Designing a minibinder against a Brevundimonas DUF6950 protein

The binder covers a surface of the Brevundimonas DUF6950 domain-containing protein formed by a short helix, the loops flanking it and another loop from later in the chain. The patch mixes charged side chains with nonpolar ones and exposed backbone. Every structure and binding outcome described here is computed, not measured.

Target sequence: MARETIRREAAVRACMARFNGKELRYGVADCVRLVGHSMHKLGVGAPLLKGVRYRSELGAAKALKGLGFADLAEAVDALGFVRIGAAMAWPGDIIAGPSREDGPFRLALSVAHEYGAVRTLAFGPTPDGRVICGVGKPDLSHPDVIAWRVAHG

Starting binder, 64 residues: MKESDFGVRVNTTYKTPEQTDERIAKLLAEDPDAEVEYHTRPTADGIERYAIVYPGESFHEDDQ

Modelled complex:
């Protein structure tokens, strides 16, 4: 559908403009805010962690505990989005996978860059040791991968 | 406590003891009441080692 495709491509471009190249800073530029921006641009979301603020790794961990979530996938489920097969993802949809960096989020969230999540926009480690938001190829075969359709239920 | 309850996970499998201590010390400097648990998990090719640092009950960040 051309209108939906246009909306989703615009949401991905907005996420790229805001987050691509940014270094991970919990509570400022992290995977929660990244997927939140996609949801915002698609007009179909509420605060992922119910507006709870944090500015550190320990703060993020306390936020999850305070809301009763074991991981970010439970937080996404709580928004009411439907889980899908990752190969069914549309641009702007949410993908979860095992975090590649140390931190409070056992599962890291990313935004599908294109149909089928062949590439995703995600925070990840770089060769120089920093964690930077960028476009990369996820391991969608990993058993812990989860995907959601970002849409009105 | 379980790994899935919350906490900052620090993979220690490939860190030296000094790297591990430094990483955990930075977290404890932010919250001296944090609890640290060390875990091991068998894998197909060996053992994965990690720490989980749980914020203390009274941990609170400044609103800035």
């Amino acid at each position: 559908m051309a209108r939906e495709t246009i909306r989703r491509e615009a949401a991905v471009r907005a996420c790229m403009a805001r987050f691509n190249g940014k270094e991970l800073r919990y509570g400022v530029a992290d995977c929660v805010r990244l997927v939140g921006h996609s949801m915002h641009k698609l007009g179909v979301g509420a605060p992922l962690l119910k507006g709870v603020r944090y500015r550190s790794e320990l703060g993020a961990a306390k936020a999850l505990k305070g809301l009763g979530f074991a991981d970010l996938a439970e937080a996404v489920d709580a928004l009411g989005f439907v889980r899908i097969g990752a190969a069914m993802a549309w641009p702007g949809d949410i993908i979860a996978g095992p975090s590649r960096e140390d931190g409070p989020f056992r599962l890291a969230l990313s935004v599908a860059h294109e149909y089928g999540a062949v590439r995703t926009l995600a925070f990840g480690p770089t060769p120089d040791g920093r964690v930077i938001c960028g476009v990369g190829k996820p391991d969608l075969s990993h058993p812990d991968v989860i995907a959601w359709r970002v849409a009105h239920g | 406590m379980k790994e899935s309850d919350f906490g900052v996970r620090v993979n220690t499998t490939y860190k030296t003891p000094e790297q591990t201590d430094e990483r955990i010390a930075k977290l404890l400097a932010e919250d001296p009441d944090a609890e640290v648990e060390y875990h091991t998990r068998p894998t197909a090719d060996g053992i994965e080692r990690y720490a989980i640092v749980y914020p203390g009950e009274s941990f609170h960040e400044d609103d800035q």

At the start, the binder's first strand lays V8 against target E57, L58, G103 and P104, while binder R9 and N11 hydrogen bond through their backbone to target G103 and D102. The binder's helix also meets target E57 and L58, and its tail runs past target R55 to K62. This design is the current lead, against which candidates are compared until one replaces it. Mutations always refer to the binder.

The first candidate carries E57→D and E61→A, and predicted binding is essentially unchanged. Both sit in the tail. E61 hydrogen bonds to target R55 and S56, whereas alanine rests against target G59, K62 and A63. Binder D57 gains a backbone hydrogen bond to target K62, but binder R23 loses its salt bridge to target D102. Gains and losses may cancel, and the starting design stays.

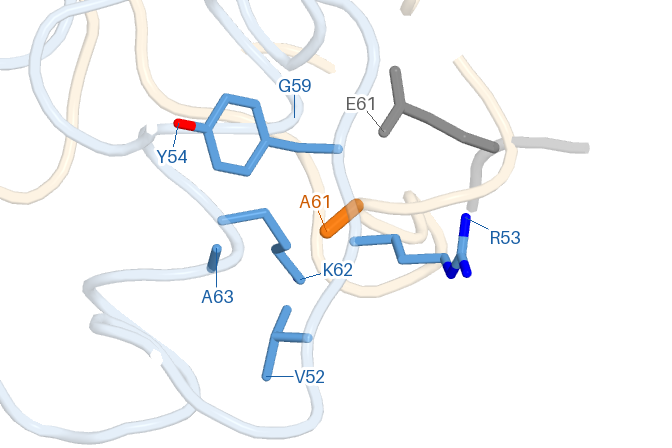
E61→A near target G59, K62 and A63, with the old binder overlaid on the new pose, the old side chain gray, the new one orange and target residues blue. Throughout, dashed lines are the polar contacts of just the one model drawn; the text follows the consensus of the predictions, so the two can differ.

Pairing I52→Y with E61→A is predicted to be advantageous. In the third strand, I52 has no steady contact, but the longer tyrosine reaches target R106, and aromatic rings pack well against arginine. Binder G7 and R9 also engage that arginine, although salt bridges to target D102 disappear. A61 sits as in the previous candidate, so the tyrosine is a plausible source of the gain, though it is not tested alone. This becomes the current lead, with both mutations.

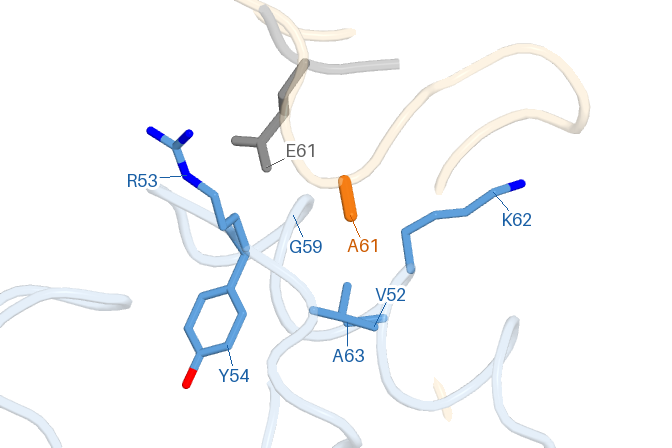
E61→A beside target G59, K62 and A63, with the old binder overlaid on the new pose.

With D5→N and L27→Q, predicted affinity falls sharply. N5, in the opening loop, settles against target A70. In the helix, Q27 still touches target L58 and adds a hydrogen bond to target E57, while binder P55 loses target A61. A polar amide may be a poorer neighbor for the target's leucine than L27 is, but the pair cannot be separated. Neither is kept.

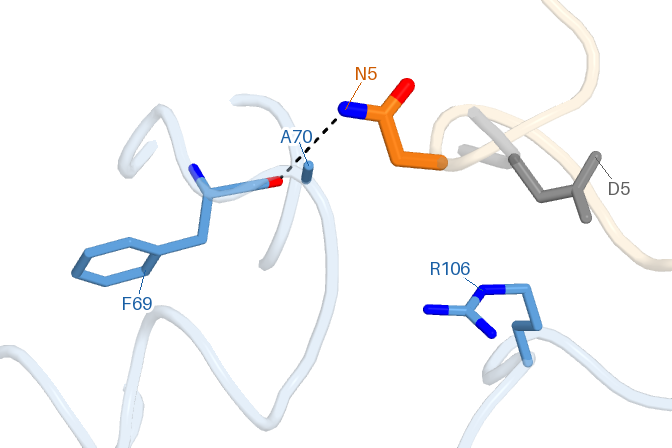
D5→N with target F69, A70 and R106.

The combination of F6→I and V8→F is predicted to be strongly deleterious. Loop position 6 leaves target K65 for L64 and A70. F8 touches more of the target than valine does, adding Y26, D102 and P104, yet binder G7 and R9 lose hold of target R106. The bulky ring may displace the strand, so more contact need not mean a better fit.

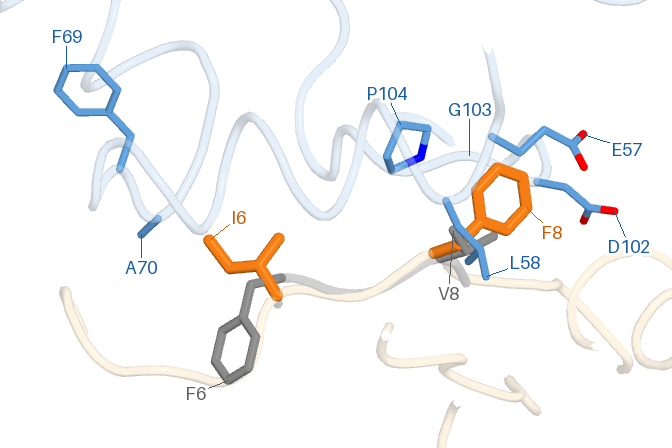
V8→F and F6→I among target E57, L58, A70, G103 and P104.

Next come E3→R, Y50→F and E57→D, and predicted binding is improved. Position 3 in the opening loop and position 50 in the third strand have no steady target contact before or after. Binder D57 keeps the backbone hydrogen bond that glutamate makes to target K62. The only addition is binder M1 against target A70, so the contacts explain little. All three mutations join Y52 and A61 in the current lead.

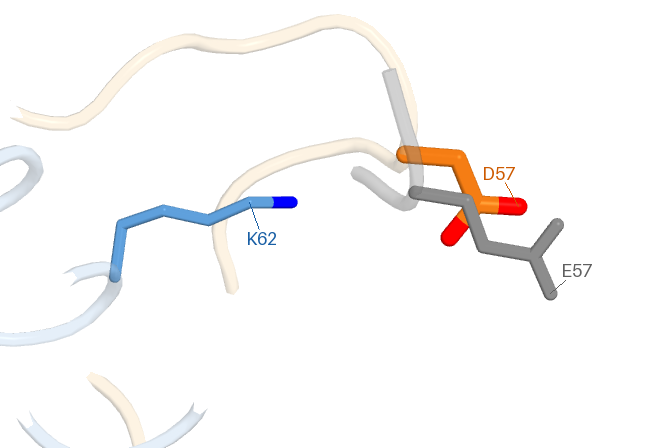
E57→D beside target K62.

Introducing K15→L, R23→F and D62→L is predicted to be very damaging. In the current lead, helix residue R23 forms a salt bridge with target E57, tail residue D62 forms one with target R53, and loop residue K15 only grazes target D102. The candidate docks differently, with L15 on target A87, F23 on target M88, W90 and Y115, and L62 free. Replacing paired charges with greasy side chains may favor this other patch. The candidate is dropped.

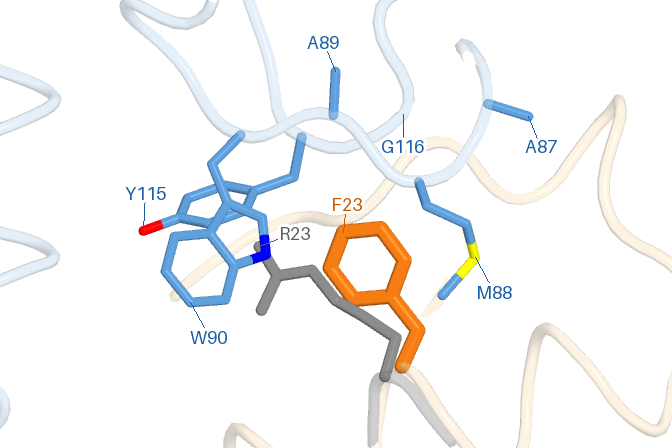
R23→F near target M88, W90 and Y115, with the old binder overlaid on the new pose.

For L27→Q, G56→E and D63→Y, predicted binding is greatly reduced, and no reliable pose emerges. In the current lead, L27 lies against target E57 and L58, G56 in the tail bonds through its backbone to target K62, and D63 hardly reaches target S56. Glutamine at 27 has now appeared in two poor candidates, though losing glycine's flexibility could matter too.

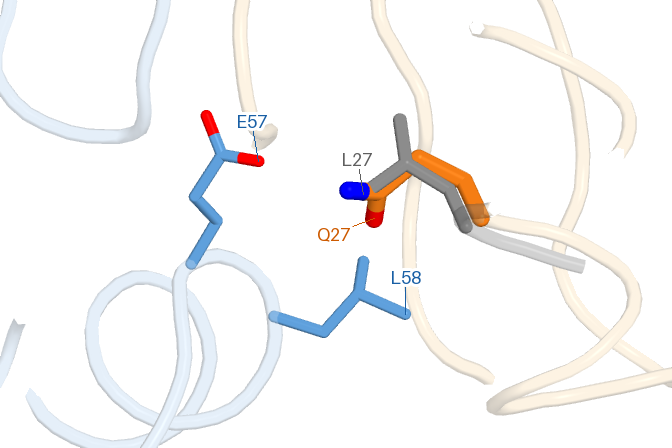
L27→Q near target E57 and L58, with the variant overlaid on the earlier pose.

V8→A with D31→N also makes predicted affinity fall steeply, leaving the pose uncertain. D31, in the loop after the helix, only brushes target L58, whereas V8 nestles among target E57, L58 and G103. Alanine probably leaves that space underfilled, making it the likelier cause.

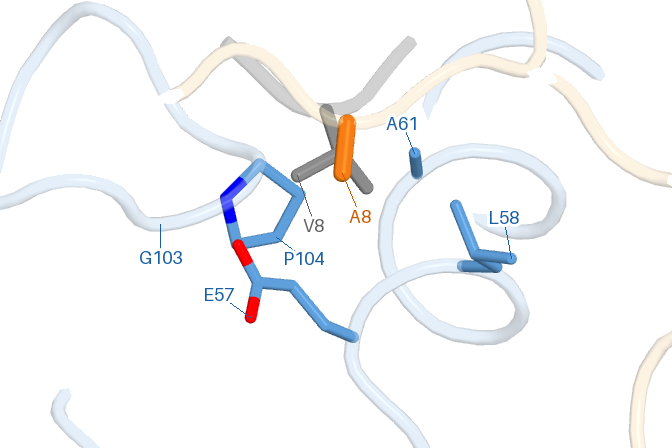
V8→A with target E57, L58, G103 and P104.

The candidate with G7→E and K15→Q is predicted to be highly deleterious and cannot be placed with confidence. K15 contributes little contact in the current lead, but G7, just before the first strand, makes a backbone hydrogen bond to target R106. Glutamate might seem a natural partner for arginine, yet there may be no room for a side chain here.

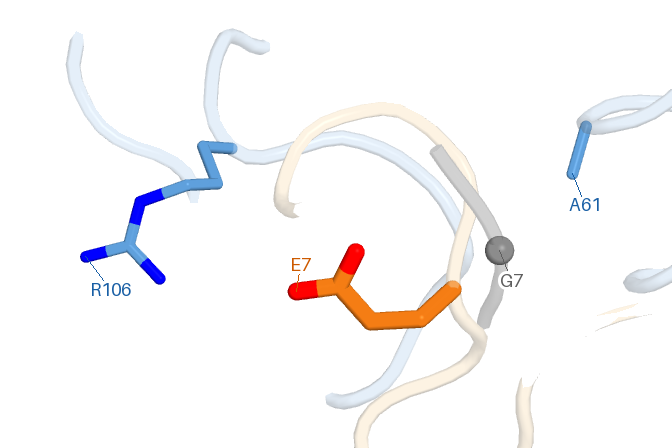
G7→E near target A61 and R106.

When R9→Q, N11→I and E30→F are combined, predicted binding is much reduced, again without a trustworthy pose. Strand residues R9 and N11 normally bond to target G103 and D102, and helix residue E30 hydrogen bonds to target S56 while touching L58. Phenylalanine cannot make that side-chain bond. The strand's bonds use backbone, so any harm there would probably come through packing or strand shape.

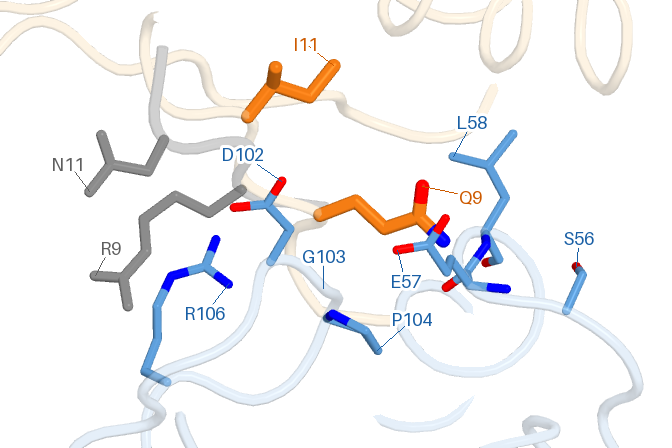
R9→Q and N11→I near target D102, G103 and R106, with the variant overlaid on the earlier pose.

G7→D together with R9→V is predicted to be severely damaging, and the binder's placement is unresolved. Both original residues contact target R106. Valine removes a positive charge near that arginine, which might seem helpful, but it also removes the long side chain that packs against it. Aspartate, like glutamate, may crowd position 7.

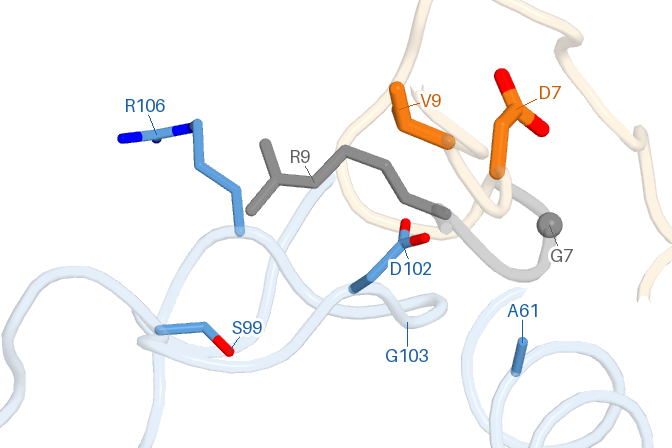
R9→V and G7→D near target D102, G103 and R106.

With R9→Q and E30→W, predicted affinity falls a long way. Q9 preserves both the backbone bond to target G103 and the packing on target R106. W30 still touches target L58 but loses the hydrogen bond to target S56. Elsewhere, binder M1, G7 and V10 lose their contacts with target A70, R106 and D102, respectively. Relieving the like-charge pairing is evidently not enough to rescue this combination.

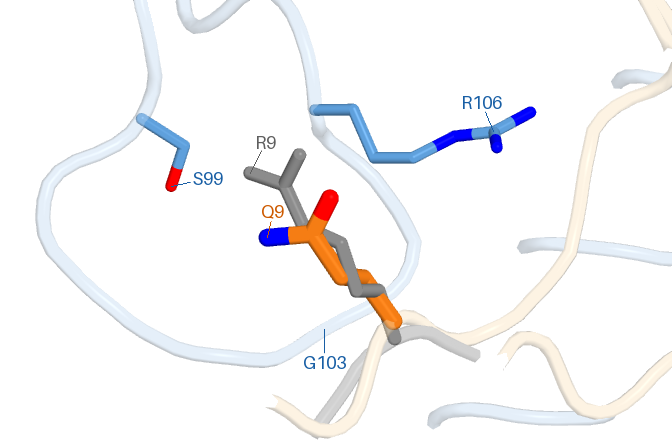
R9→Q with target S99, G103 and R106.

The set G7→F, V8→E and K15→H is predicted to be strongly deleterious and yields no dependable pose. It puts a large ring where glycine approaches target R106, and a negative charge where valine meets target L58 and the acidic E57. Either could be disruptive, while the change at the peripheral position 15 seems less likely to matter.

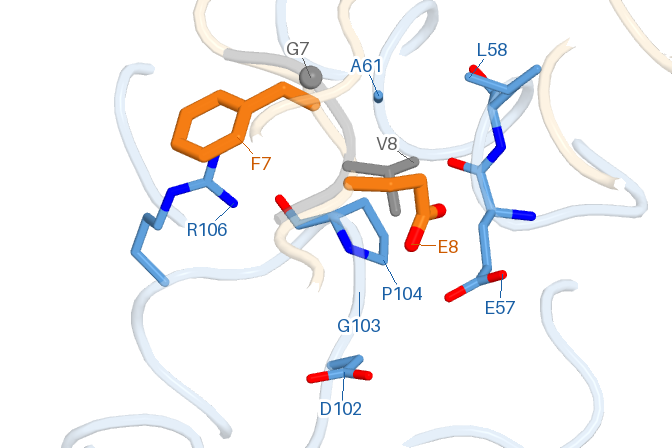
G7→F and V8→E near target E57, L58 and R106, with the variant overlaid on the earlier pose.

After N11→Y and A61→T, predicted binding is markedly reduced. Y11 keeps the backbone bond to target D102 and adds contacts with target S99, R100 and E101. T61 touches target G59 instead of K62 and A63, and binder R9 no longer packs on target R106. Branched threonine may sit less snugly than alanine, or tyrosine may shift the strand.

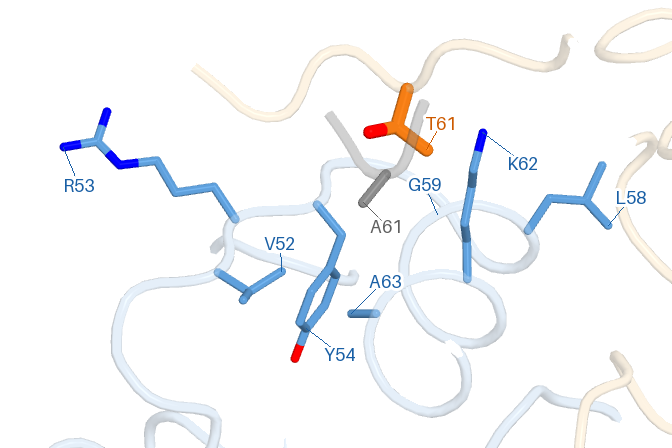
A61→T among target G59, K62 and A63.

Combining V8→I, V10→Q and P55→A is predicted to be very damaging, with no convincing pose. In the current lead, strand residue V10 leans on target D102, and P55, at the start of the tail, covers target L58, A61 and K62. Alanine offers less surface and rigidity than proline. Isoleucine is a modest change at position 8, and its share of the loss is unknown.

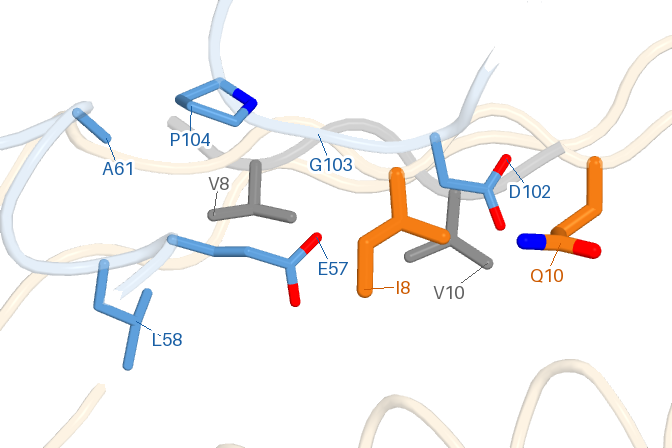
V8→I and V10→Q near target L58, D102 and G103, with the variant overlaid on the earlier pose.

For F6→E and F59→M, predicted affinity falls, though less steeply. E6 still lies against target K65, adding a salt bridge to it and a backbone bond to target R106. In the tail, M59 keeps target L58 but loses K62, and binder E30 comes close to the like-charged target E57. An exposed salt bridge may not repay the loss of two aromatic rings. The current lead stands.

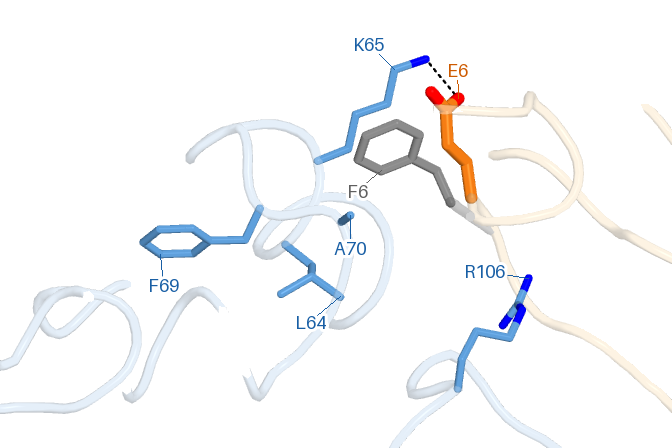
F6→E with target L64, K65 and R106.

The pair D5→Y and D63→S is predicted to be tolerated, with no clear gain. Y5 rests on target A70 as aspartate does, S63 remains at the fringe near target R55, and binder F6 picks up target L64. These loop positions appear permissive, but neither mutation is carried forward.

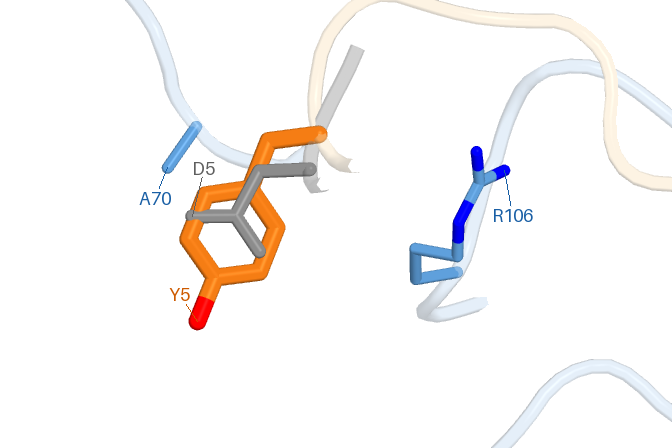
D5→Y beside target A70 and R106.

With V8→Y and D57→Q, predicted binding is greatly reduced, and the pose is unreliable. Binder position 57 bonds to target K62 through its backbone with either glutamate or aspartate. Suspicion therefore falls more on tyrosine, which may be too large for valine's place beside target L58 and G103.

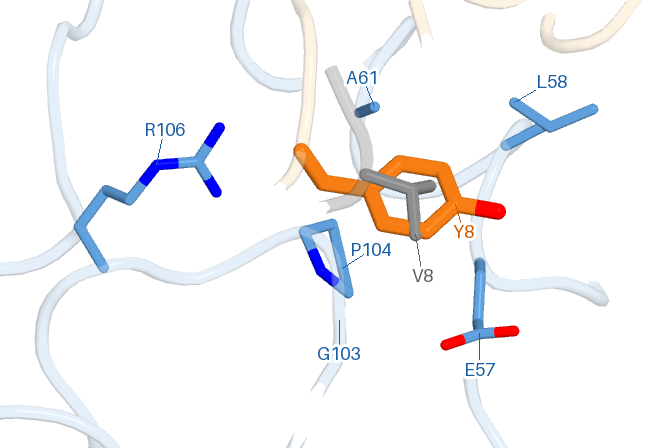
V8→Y near target E57, L58 and G103, with the variant overlaid on the earlier pose.

The best design overall carries E3→R, Y50→F, I52→Y, E57→D and E61→A. Its predicted binding is far better than that of the starting design, and its modelled interface is confident.

Final binder: MKRSDFGVRVNTTYKTPEQTDERIAKLLAEDPDAEVEYHTRPTADGIERFAYVYPGDSFHADDQ

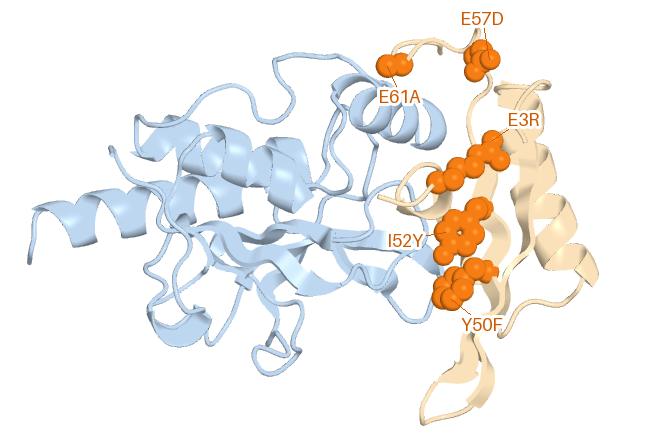
The final complex, with the target pale blue, the binder pale orange and side chains that differ from the start shown as orange spheres.

The predictions favor a binder that surrounds target L58 with nonpolar side chains, here V8, L27, V53, P55 and F59, and runs a strand along target D102 and G103 using the backbone of binder R9 and N11. Around target R106, they favor glycine at binder position 7, arginine at 9 and tyrosine at 52. They also favor a small alanine at binder position 61 against target K62 and A63, and binder F6 against target K65. Polar partners complete the rim, with binder R23 facing target E57, binder E30 facing target S56 and binder D62 facing target R53.

Because mutations come in groups, these individual preferences are inferences. The predictions disfavor adding a side chain at binder position 7, replacing valine at 8, placing glutamine at 27, putting an aromatic ring at 30, or swapping the rim's salt bridges for hydrophobic residues. Binder positions 5 and 63 appear to leave more room for variation.